# Designing a minibinder against a SnoaL-like protein

A lone tryptophan, set in a strand, is the most distinctive residue of this site, which also takes in a helix and several loops. The target is a SnoaL-like domain-containing protein from the Terrabacteria group, and the sequence may be one domain of it.

Target sequence: MTALDTITRYYDGCSTGDVELMVSTLDADVVHWFLAPNPGSAAVRGGEHLARYWRKVQAMIDARWVVDHCLAGDGEAVIEWTMYWTADGARVATRGAEWFTFSTDGLISEIRSYYQQRPETTELDGFPYAGRGYSVSG

The starting minibinder, 84 residues long: GKEQAKKSVRQAFALVAPKIEEKDKKDYNRIKDIYVNAIEEDRELTDEEKAELKALKKKYSGNIYFKHAFFQARFVYRMFAEDN

Predicted structure:
């Protein structure tokens, strides 16, 4: 199973609130780091804890994550994602990037999440998302 | 927990506070205080607080900085309430 396959299953779990699916991709001692400021803790620790965290997020904002691009090698991966979620009845997109590291068993052992919590935009200025194959609705 | 949730609300409001016009800051801080107090007291919002927040949300519906702070505060409050 490739790093991208594992990450894809993880985000499928996040997008559906499927705790069992998420936990199956996570090392028991996984740590998820957030770029400050964030609406939760500075870090979320533990595979079951992280899975329950995302279930709550998914339930609250109807969040769905799409992996737009991935580069992987030697126990690490970096991806660009788009999260589609509901704000006051309107569907909005948030864009970001995450670094993943993997345990020797191929489970996600660390996630470093990079996206801005600013209301103006989370997009790269002038970047042609659709023309480069990035998702533009969800 | 309670202390992290209060911190998260305060940080969300501090992030965009420089974008809030002086004439609106009383309303801005009132929204923050309603959520922080509810978290501190580990309680549901009162009917009066709910009505006040609804009116403030409507008054500032065109202001992206108010909308951001509102969303973050409500999100944190609901995450906190679900854990307790």
């Amino acid at each position: 199973m490739t790093a991208l396959d594992t990450i894809t299953r993880y985000y499928d779990g996040c997008s559906t609130g499927d705790v069992e699916l998420m936990v199956s991709t996570l090392d028991a001692d996984v740590v998820h780091w957030f770029l400050a400021p964030n609406p939760g803790s500075a870090a979320v620790r533990g595979g079951e804890h992280l899975a329950r965290y995302w279930r709550k997020v998914q339930a609250m904002i109807d969040a769905r994550w799409v992996v737009d691009h991935c580069l992987a090698g030697d126990g690490e991966a970096v991806i660009e994602w788009t999260m589609y979620w509901t704000a006051d009845g309107a569907r909005v997109a948030t864009r970001g990037a995450e670094w993943f590291t993997f345990s020797t068993d191929g489970l996600i052992s660390e996630i470093r999440s990079y996206y801005q919590q600013r209301p103006e935009t989370t997009e790269l200025d002038g970047f042609p998302y659709a023309g480069r194959g990035y998702s533009v609705s969800g | 927990g309670k202390e992290q949730a209060k911190k998260s609300v305060r940080q969300a409001f501090a992030l965009v506070a420089p974008k809030i016009e002086e004439k609106d800051k009383k309303d801005y801080n009132r929204i923050k205080d309603i959520y922080v107090n509810a978290i501190e007291e580990d309680r549901e919002l009162t009917d009066e607080e709910k009505a006040e927040l609804k009116a403030l949300k409507k008054k500032y519906s065109g202001n992206i900085y108010f909308k951001h702070a509102f969303f973050q505060a409500r999100f944190v409050y609901r995450m906190f309430a679900e854990d307790n």

All structures here are predictions, and every verdict on binding is computed from them rather than measured. Each variant is compared with the parent sequence, the best design up to that point.

## 1. F75I/R78K

In the binder's fourth helix, Phe75 packs against the target's Pro39, Val57, Met60 and Ile61, and Arg78 lies against Met60. Can isoleucine and lysine, which keep their hydrophobic and positive characters, stand in for them?

The result is a large predicted loss, and the parent sequence stays. No reliable bound arrangement emerges, so there are no new contacts to read. Isoleucine may be too small to replace the ring, but the two mutations cannot be judged separately.

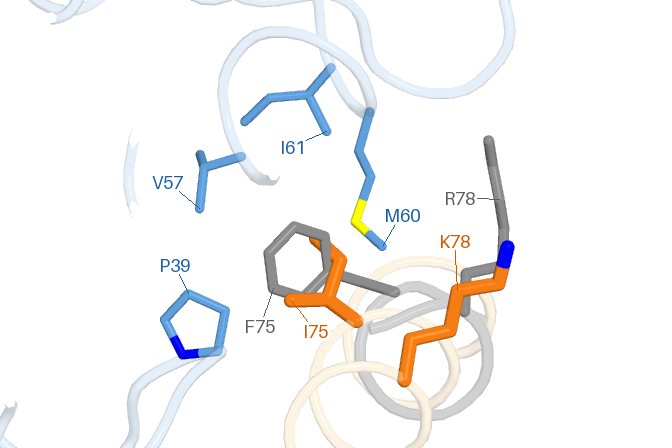
F75I/R78K beside the target's Pro39, Val57, Met60 and Ile61, with old side chains gray, new ones orange and target residues blue. Dashes in these pictures mark polar contacts in a single prediction; the discussion ignores those that don't recur across predictions.

## 2. Q4H

Gln4, in the binder's first helix, only grazes the target's loop residues Gly40 and Ser41. What does a histidine do here?

Predicted binding is essentially unchanged, and the mutation is not kept. His4 packs against the target's Ala42, a contact that apparently adds little alone.

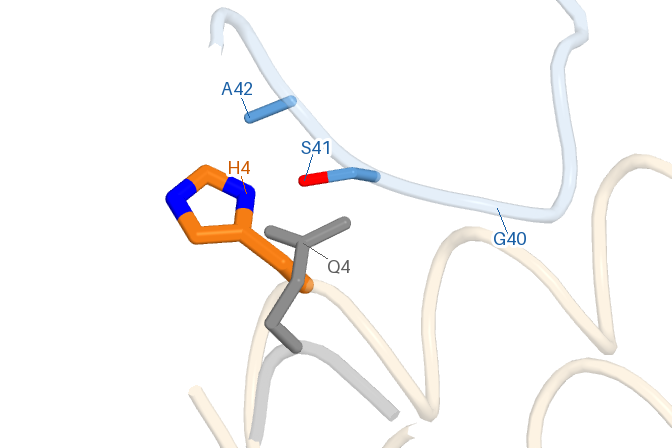
Q4H with the target's Gly40, Ser41 and Ala42.

## 3. F75G

What happens if binder Phe75, which touches the target's Pro39, Val57, Met60 and Ile61, gives up its side chain altogether?

Glycine is predicted to diminish binding sharply and is discarded. Again the complex cannot be modelled with confidence. Removing the ring probably leaves a hydrophobic patch uncovered, and glycine may also loosen the helix.

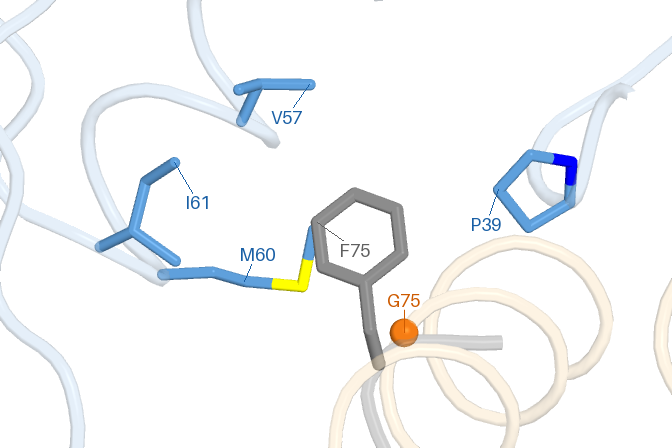
F75G with the target's Pro39, Val57, Met60 and Ile61.

## 4. D83P

Asp83, in the binder's C-terminal tail, forms a salt bridge with the target's Lys56. How does a rigid, uncharged proline compare?

This variant is a better predicted binder and becomes the parent sequence. Pro83 hardly reaches Lys56, but binder Met79 gains a hydrogen bond from its backbone to that lysine and packs against Val57. Binder His68 also settles against the target's Gln117. Proline may restrain the tail so that the preceding helix seats better, outweighing an exposed salt bridge.

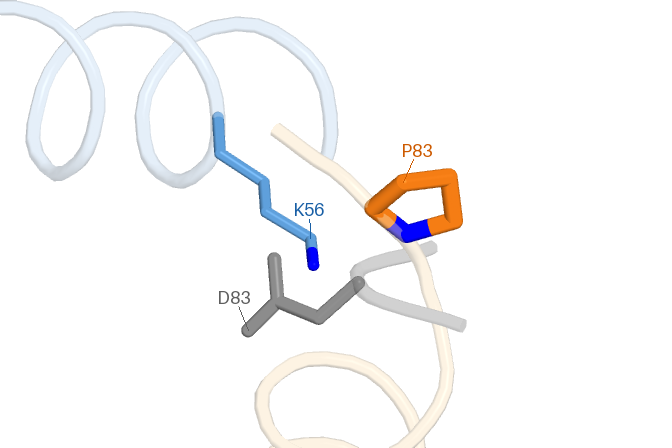
D83P with the target's Lys56.

## 5. R78Y

Binder Arg78 packs against the target's Met60, and its backbone now hydrogen-bonds to Lys56. Does an aromatic ring suit this spot?

Tyrosine brings a predicted loss and is dropped. It packs against Lys56 and Met60, but the backbone hydrogen bond goes. Binder Phe75 also loses the target's Ile61, and binder Met79 loses Met60. The stiff ring seems to win its contacts at its neighbors' expense.

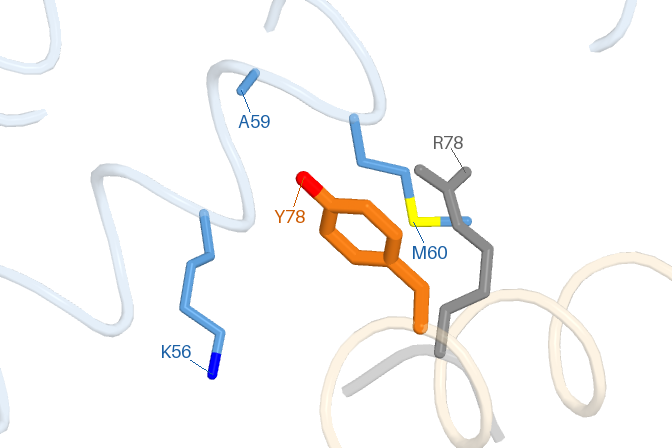
R78Y with the target's Lys56, Ala59 and Met60.

## 6. Q11E/P83Y

Gln11, in the binder's first helix, rests on the target's Pro37, while binder Pro83 just brushes Lys56. What follows from a negative charge at the first position and a large ring at the second?

The pair makes a far poorer predicted binder, so the parent sequence stands. Glu11 still rests on Pro37, and Tyr83 makes only glancing contact with the target's Tyr53 and Lys56. Binder Ile64 picks up the target's Glu120, but the contacts of binder Gln4 with Ala42 and Phe75 with Ile61 disappear, as does Met79's backbone bond to Lys56. Losing that bond fits a role for proline in shaping the tail, although the glutamate could share the blame.

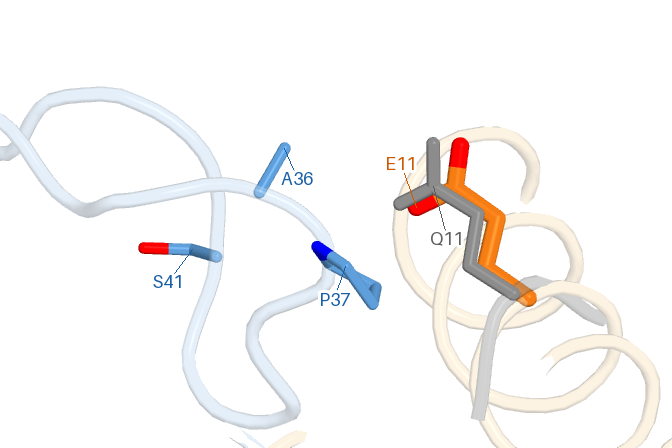
Q11E with the target's Ala36, Pro37 and Ser41.

## 7. Q11I

How does a hydrophobic isoleucine fare in place of binder Gln11, against the target's Pro37?

There is no real predicted change, and Gln11 is retained. Ile11 reaches both Pro37 and Pro39, and binder Ser8, Ala12 and Leu15 add contacts. Meanwhile, binder His68 leaves the target's Gln117 and Arg118, and Phe75 leaves Pro39. Gains on the first helix appear to cancel losses on the fourth.

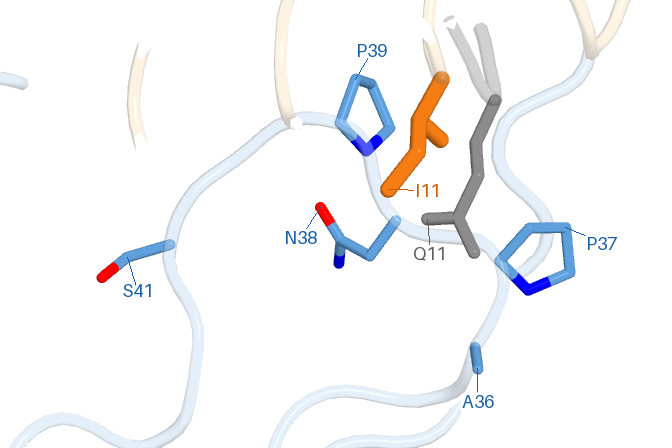
Q11I with the target's loop from Ala36 to Pro39, and Ser41.

## 8. V16T/R78K

Val16, in the binder's first helix, packs against the target's Pro119. Binder Arg78 touches Met60 and bonds to Lys56 through its backbone. Does the interface notice two similar substitutes, threonine and lysine?

Together they are predicted to diminish binding, and neither is kept. Both retain their packing partners, but position 78 loses its backbone bond, and binder His68 parts from the target's Gln117 and Arg118. A new hydrogen bond from binder Asn84 to Lys56 evidently does not compensate. Either mutation could be responsible.

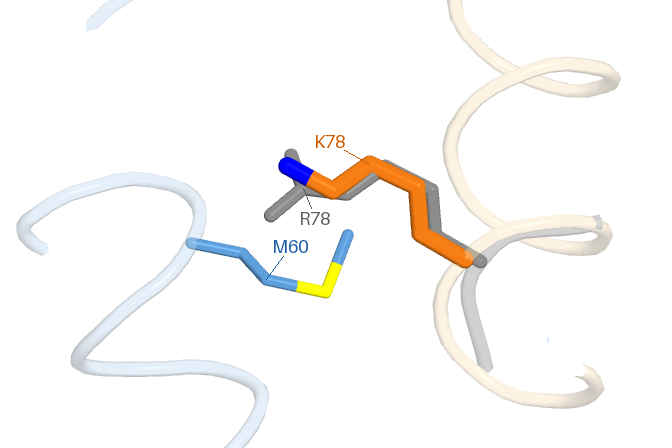
R78K with the target's Met60.

## 9. Q4H/S8D

In the current parent sequence, Gln4 and Ser8 both hydrogen-bond to the target's Ser41, and Gln4 also packs against Ala42. What do histidine and aspartate make of this loop?

They deliver a predicted gain, and both enter the parent sequence. His4 keeps the Ala42 contact, while Asp8 packs against the target's Pro39 and bonds to both the backbone and side chain of Ser41. A short carboxylate is well suited to accepting such bonds. Since Q4H alone made little difference earlier, Asp8 is the likelier contributor, but it is never tested without His4.

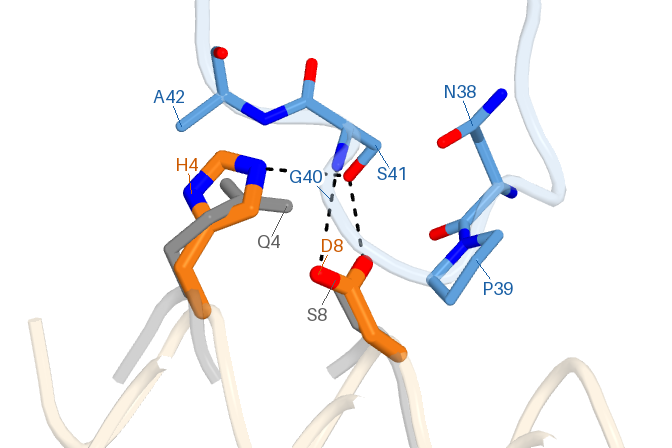
Q4H/S8D with the target's loop from Asn38 to Ala42.

## 10. E82D

Glu82, in the binder's tail, hydrogen-bonds to the target's Lys56 through its backbone. Does shortening its side chain by one carbon matter?

Aspartate gives a poorer predicted binder, so glutamate stays. The bond from position 82 survives, but the one from binder Met79's backbone to Lys56 is lost. Aspartate's different backbone preferences may shift the end of the helix.

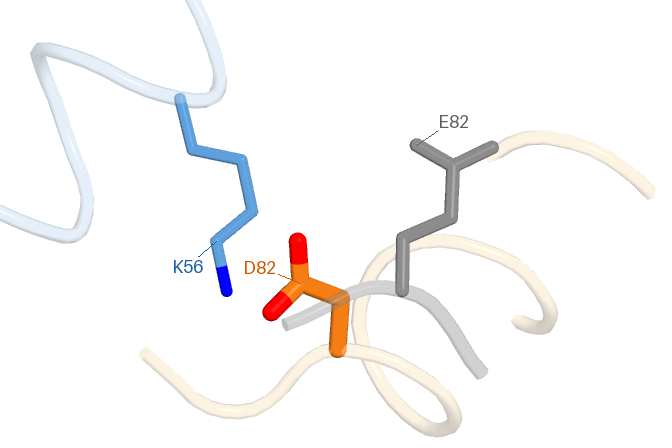
E82D with the target's Lys56.

## 11. N84L

The binder's last residue, Asn84, makes only faint contact with the target's Lys56. What does a leucine do so near the chain's end?

It is predicted to boost binding and is carried forward. Leu84 packs against Lys56. A lysine has a long hydrocarbon stem beneath its charge, and leucine probably covers that stem while leaving the tip free to bond with the binder's backbone.

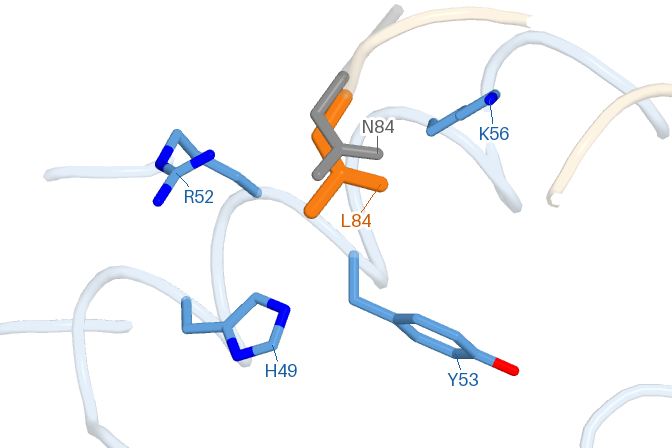
N84L with the target's His49, Arg52, Tyr53 and Lys56.

## 12. D8Y

Binder Asp8 packs against the target's Pro39 and bonds twice to Ser41. How does a tyrosine fare along this proline-rich loop?

The variant suffers a large predicted loss and is set aside. Tyr8 spreads across the target's Pro37, Asn38 and Pro39, but makes neither bond to Ser41. Binder His4 also loses the hydrogen bonds it makes in the parent sequence to Ser41 and the Ala42 backbone. Broader packing seems a poor exchange for a close polar fit.

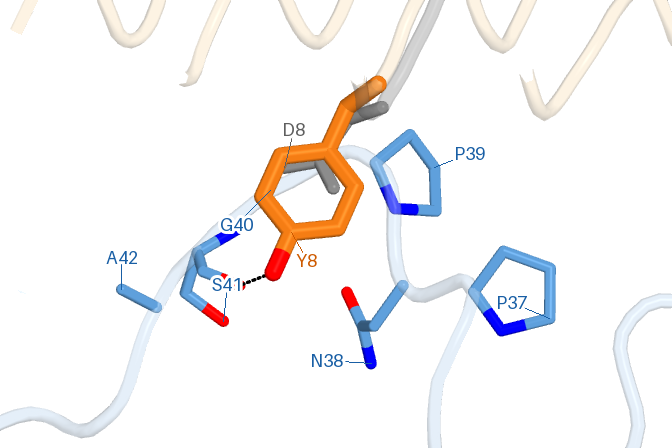
D8Y with the target's loop from Pro37 to Ala42.

## 13. D8T/L84M

Binder Asp8 holds the target's Pro39 and Ser41, and binder Leu84 lies against Lys56. Can a small polar threonine and a flexible methionine fill these roles?

Predicted binding falls steeply, and the parent sequence is unchanged. Thr8 bonds to the backbone of the target's Asn38 and packs against Asn38 and Pro39, but neither it nor binder His4 bonds to Ser41. Met84 moves from Lys56 to the target's Arg52 and Tyr53. Both positions abandon a partner, so the cost cannot be assigned to one.

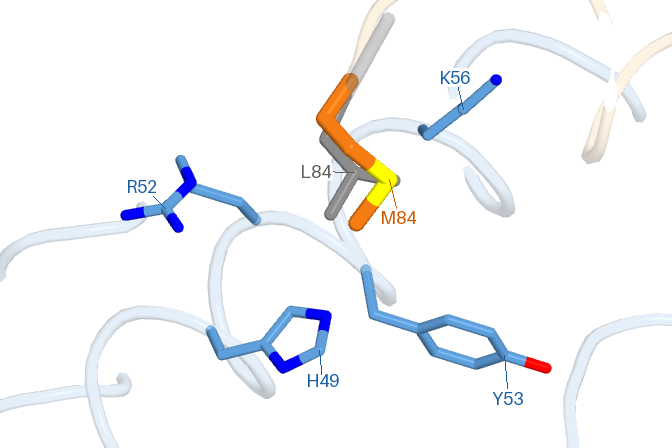
L84M with the target's His49, Arg52, Tyr53 and Lys56.

## 14. F75V

Binder Phe75 still spans the target's Pro39, Val57, Met60 and Ile61. Is a compact hydrophobic valine enough?

This is a predicted loss, and phenylalanine remains. Val75 touches only Pro39. Binder Met79 loses its backbone bond to Lys56, though Leu84's backbone gains one to the target's Arg55. Taken with the isoleucine and glycine variants, this suggests that the position needs enough bulk to reach from the target's loop to its helix.

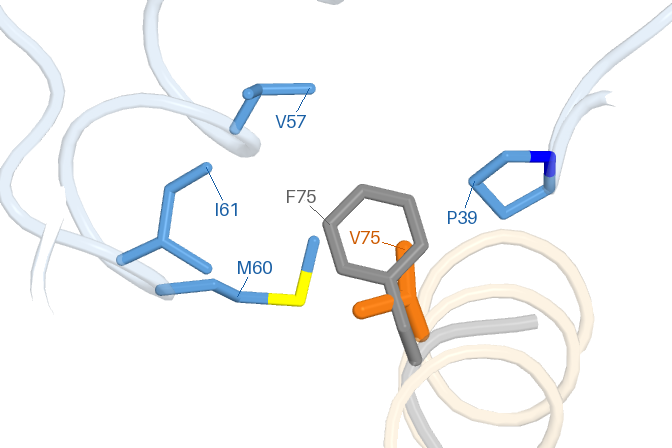
F75V with the target's Pro39, Val57, Met60 and Ile61.

## 15. E82R

What does reversing the charge do at binder Glu82, whose backbone bonds to the target's Lys56?

Arginine is predicted to diminish binding and is not adopted. The backbone bond persists. Far away, binder Asp8 gains packing against the target's Ser41, while His4 loses its Ser41 contacts and its bond to the Ala42 backbone. These shifts do not clearly explain the result. Repulsion from Lys56 is plausible, but aspartate also falls short here, so charge cannot be the whole story.

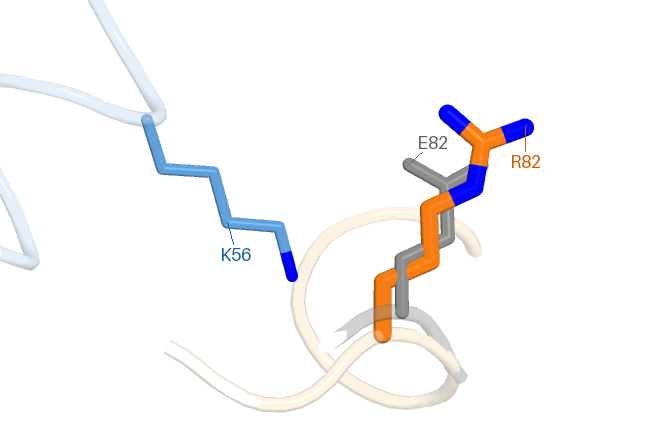
E82R with the target's Lys56.

## 16. K50E

Lys50, in the binder's third helix, has no lasting contact with the target. Does a charge reversal register from there?

Predicted binding holds about level, and lysine stays. Glu50 likewise finds no steady partner. Binder His4 again loses its Ser41 contacts and its bond to the target's Ala42 backbone, which suggests that these interactions come and go at little cost.

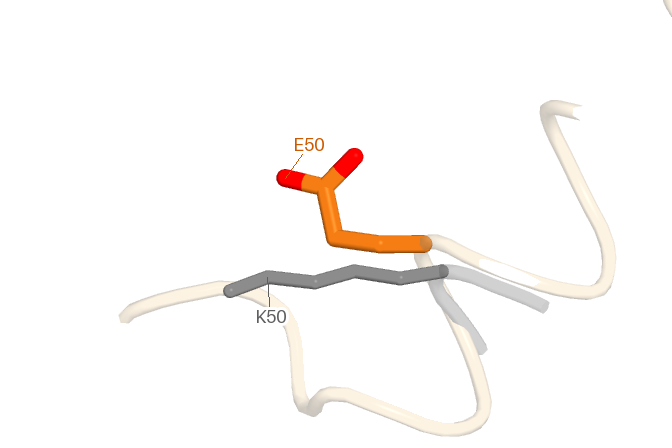
K50E, with no target residue near enough to be drawn.

## What the target wants

The best design carries Q4H/S8D/D83P/N84L. It is a far better predicted binder than the starting design, and its interface is modelled with confidence.

Final sequence: GKEHAKKDVRQAFALVAPKIEEKDKKDYNRIKDIYVNAIEEDRELTDEEKAELKALKKKYSGNIYFKHAFFQARFVYRMFAEPL

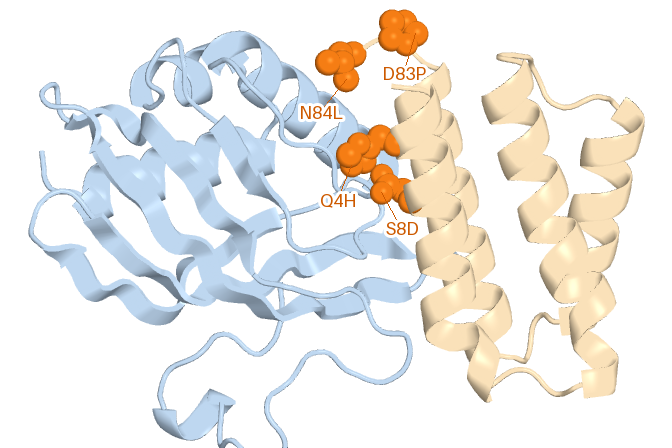
The final complex, with the target pale blue, the binder pale orange and the side chains that differ from the start as orange spheres.

The predictions favor a large hydrophobic ring at binder position 75, bridging the target's Pro39, Val57, Met60 and Ile61. Beside it, binder Met79 covers the target's helix, and Phe71 meets Ile61, Trp85 and Ala87. Binder Tyr65 and His68 lie along the target's loop from Gln117 to Glu120, and binder Lys57 pairs with Asp88. Those five supporting residues are never mutated, so their value is inferred from contacts alone.

Around the target's Lys56, the predictions favor backbone hydrogen bonds from binder Arg78, Met79 and Glu82, with a proline at 83 and a leucine at 84 to pack against the lysine. At the target's Ser41, they favor a short hydrogen-bond acceptor, Asp8, here accompanied by His4. The individual swaps Q4H, Q11I and K50E make little predicted difference.

The changes to avoid, by these predictions, are a smaller residue at binder position 75, tyrosine at 8 or 78, and aspartate or arginine at 82. Extra contact offers no predicted benefit when it displaces the interactions already in place.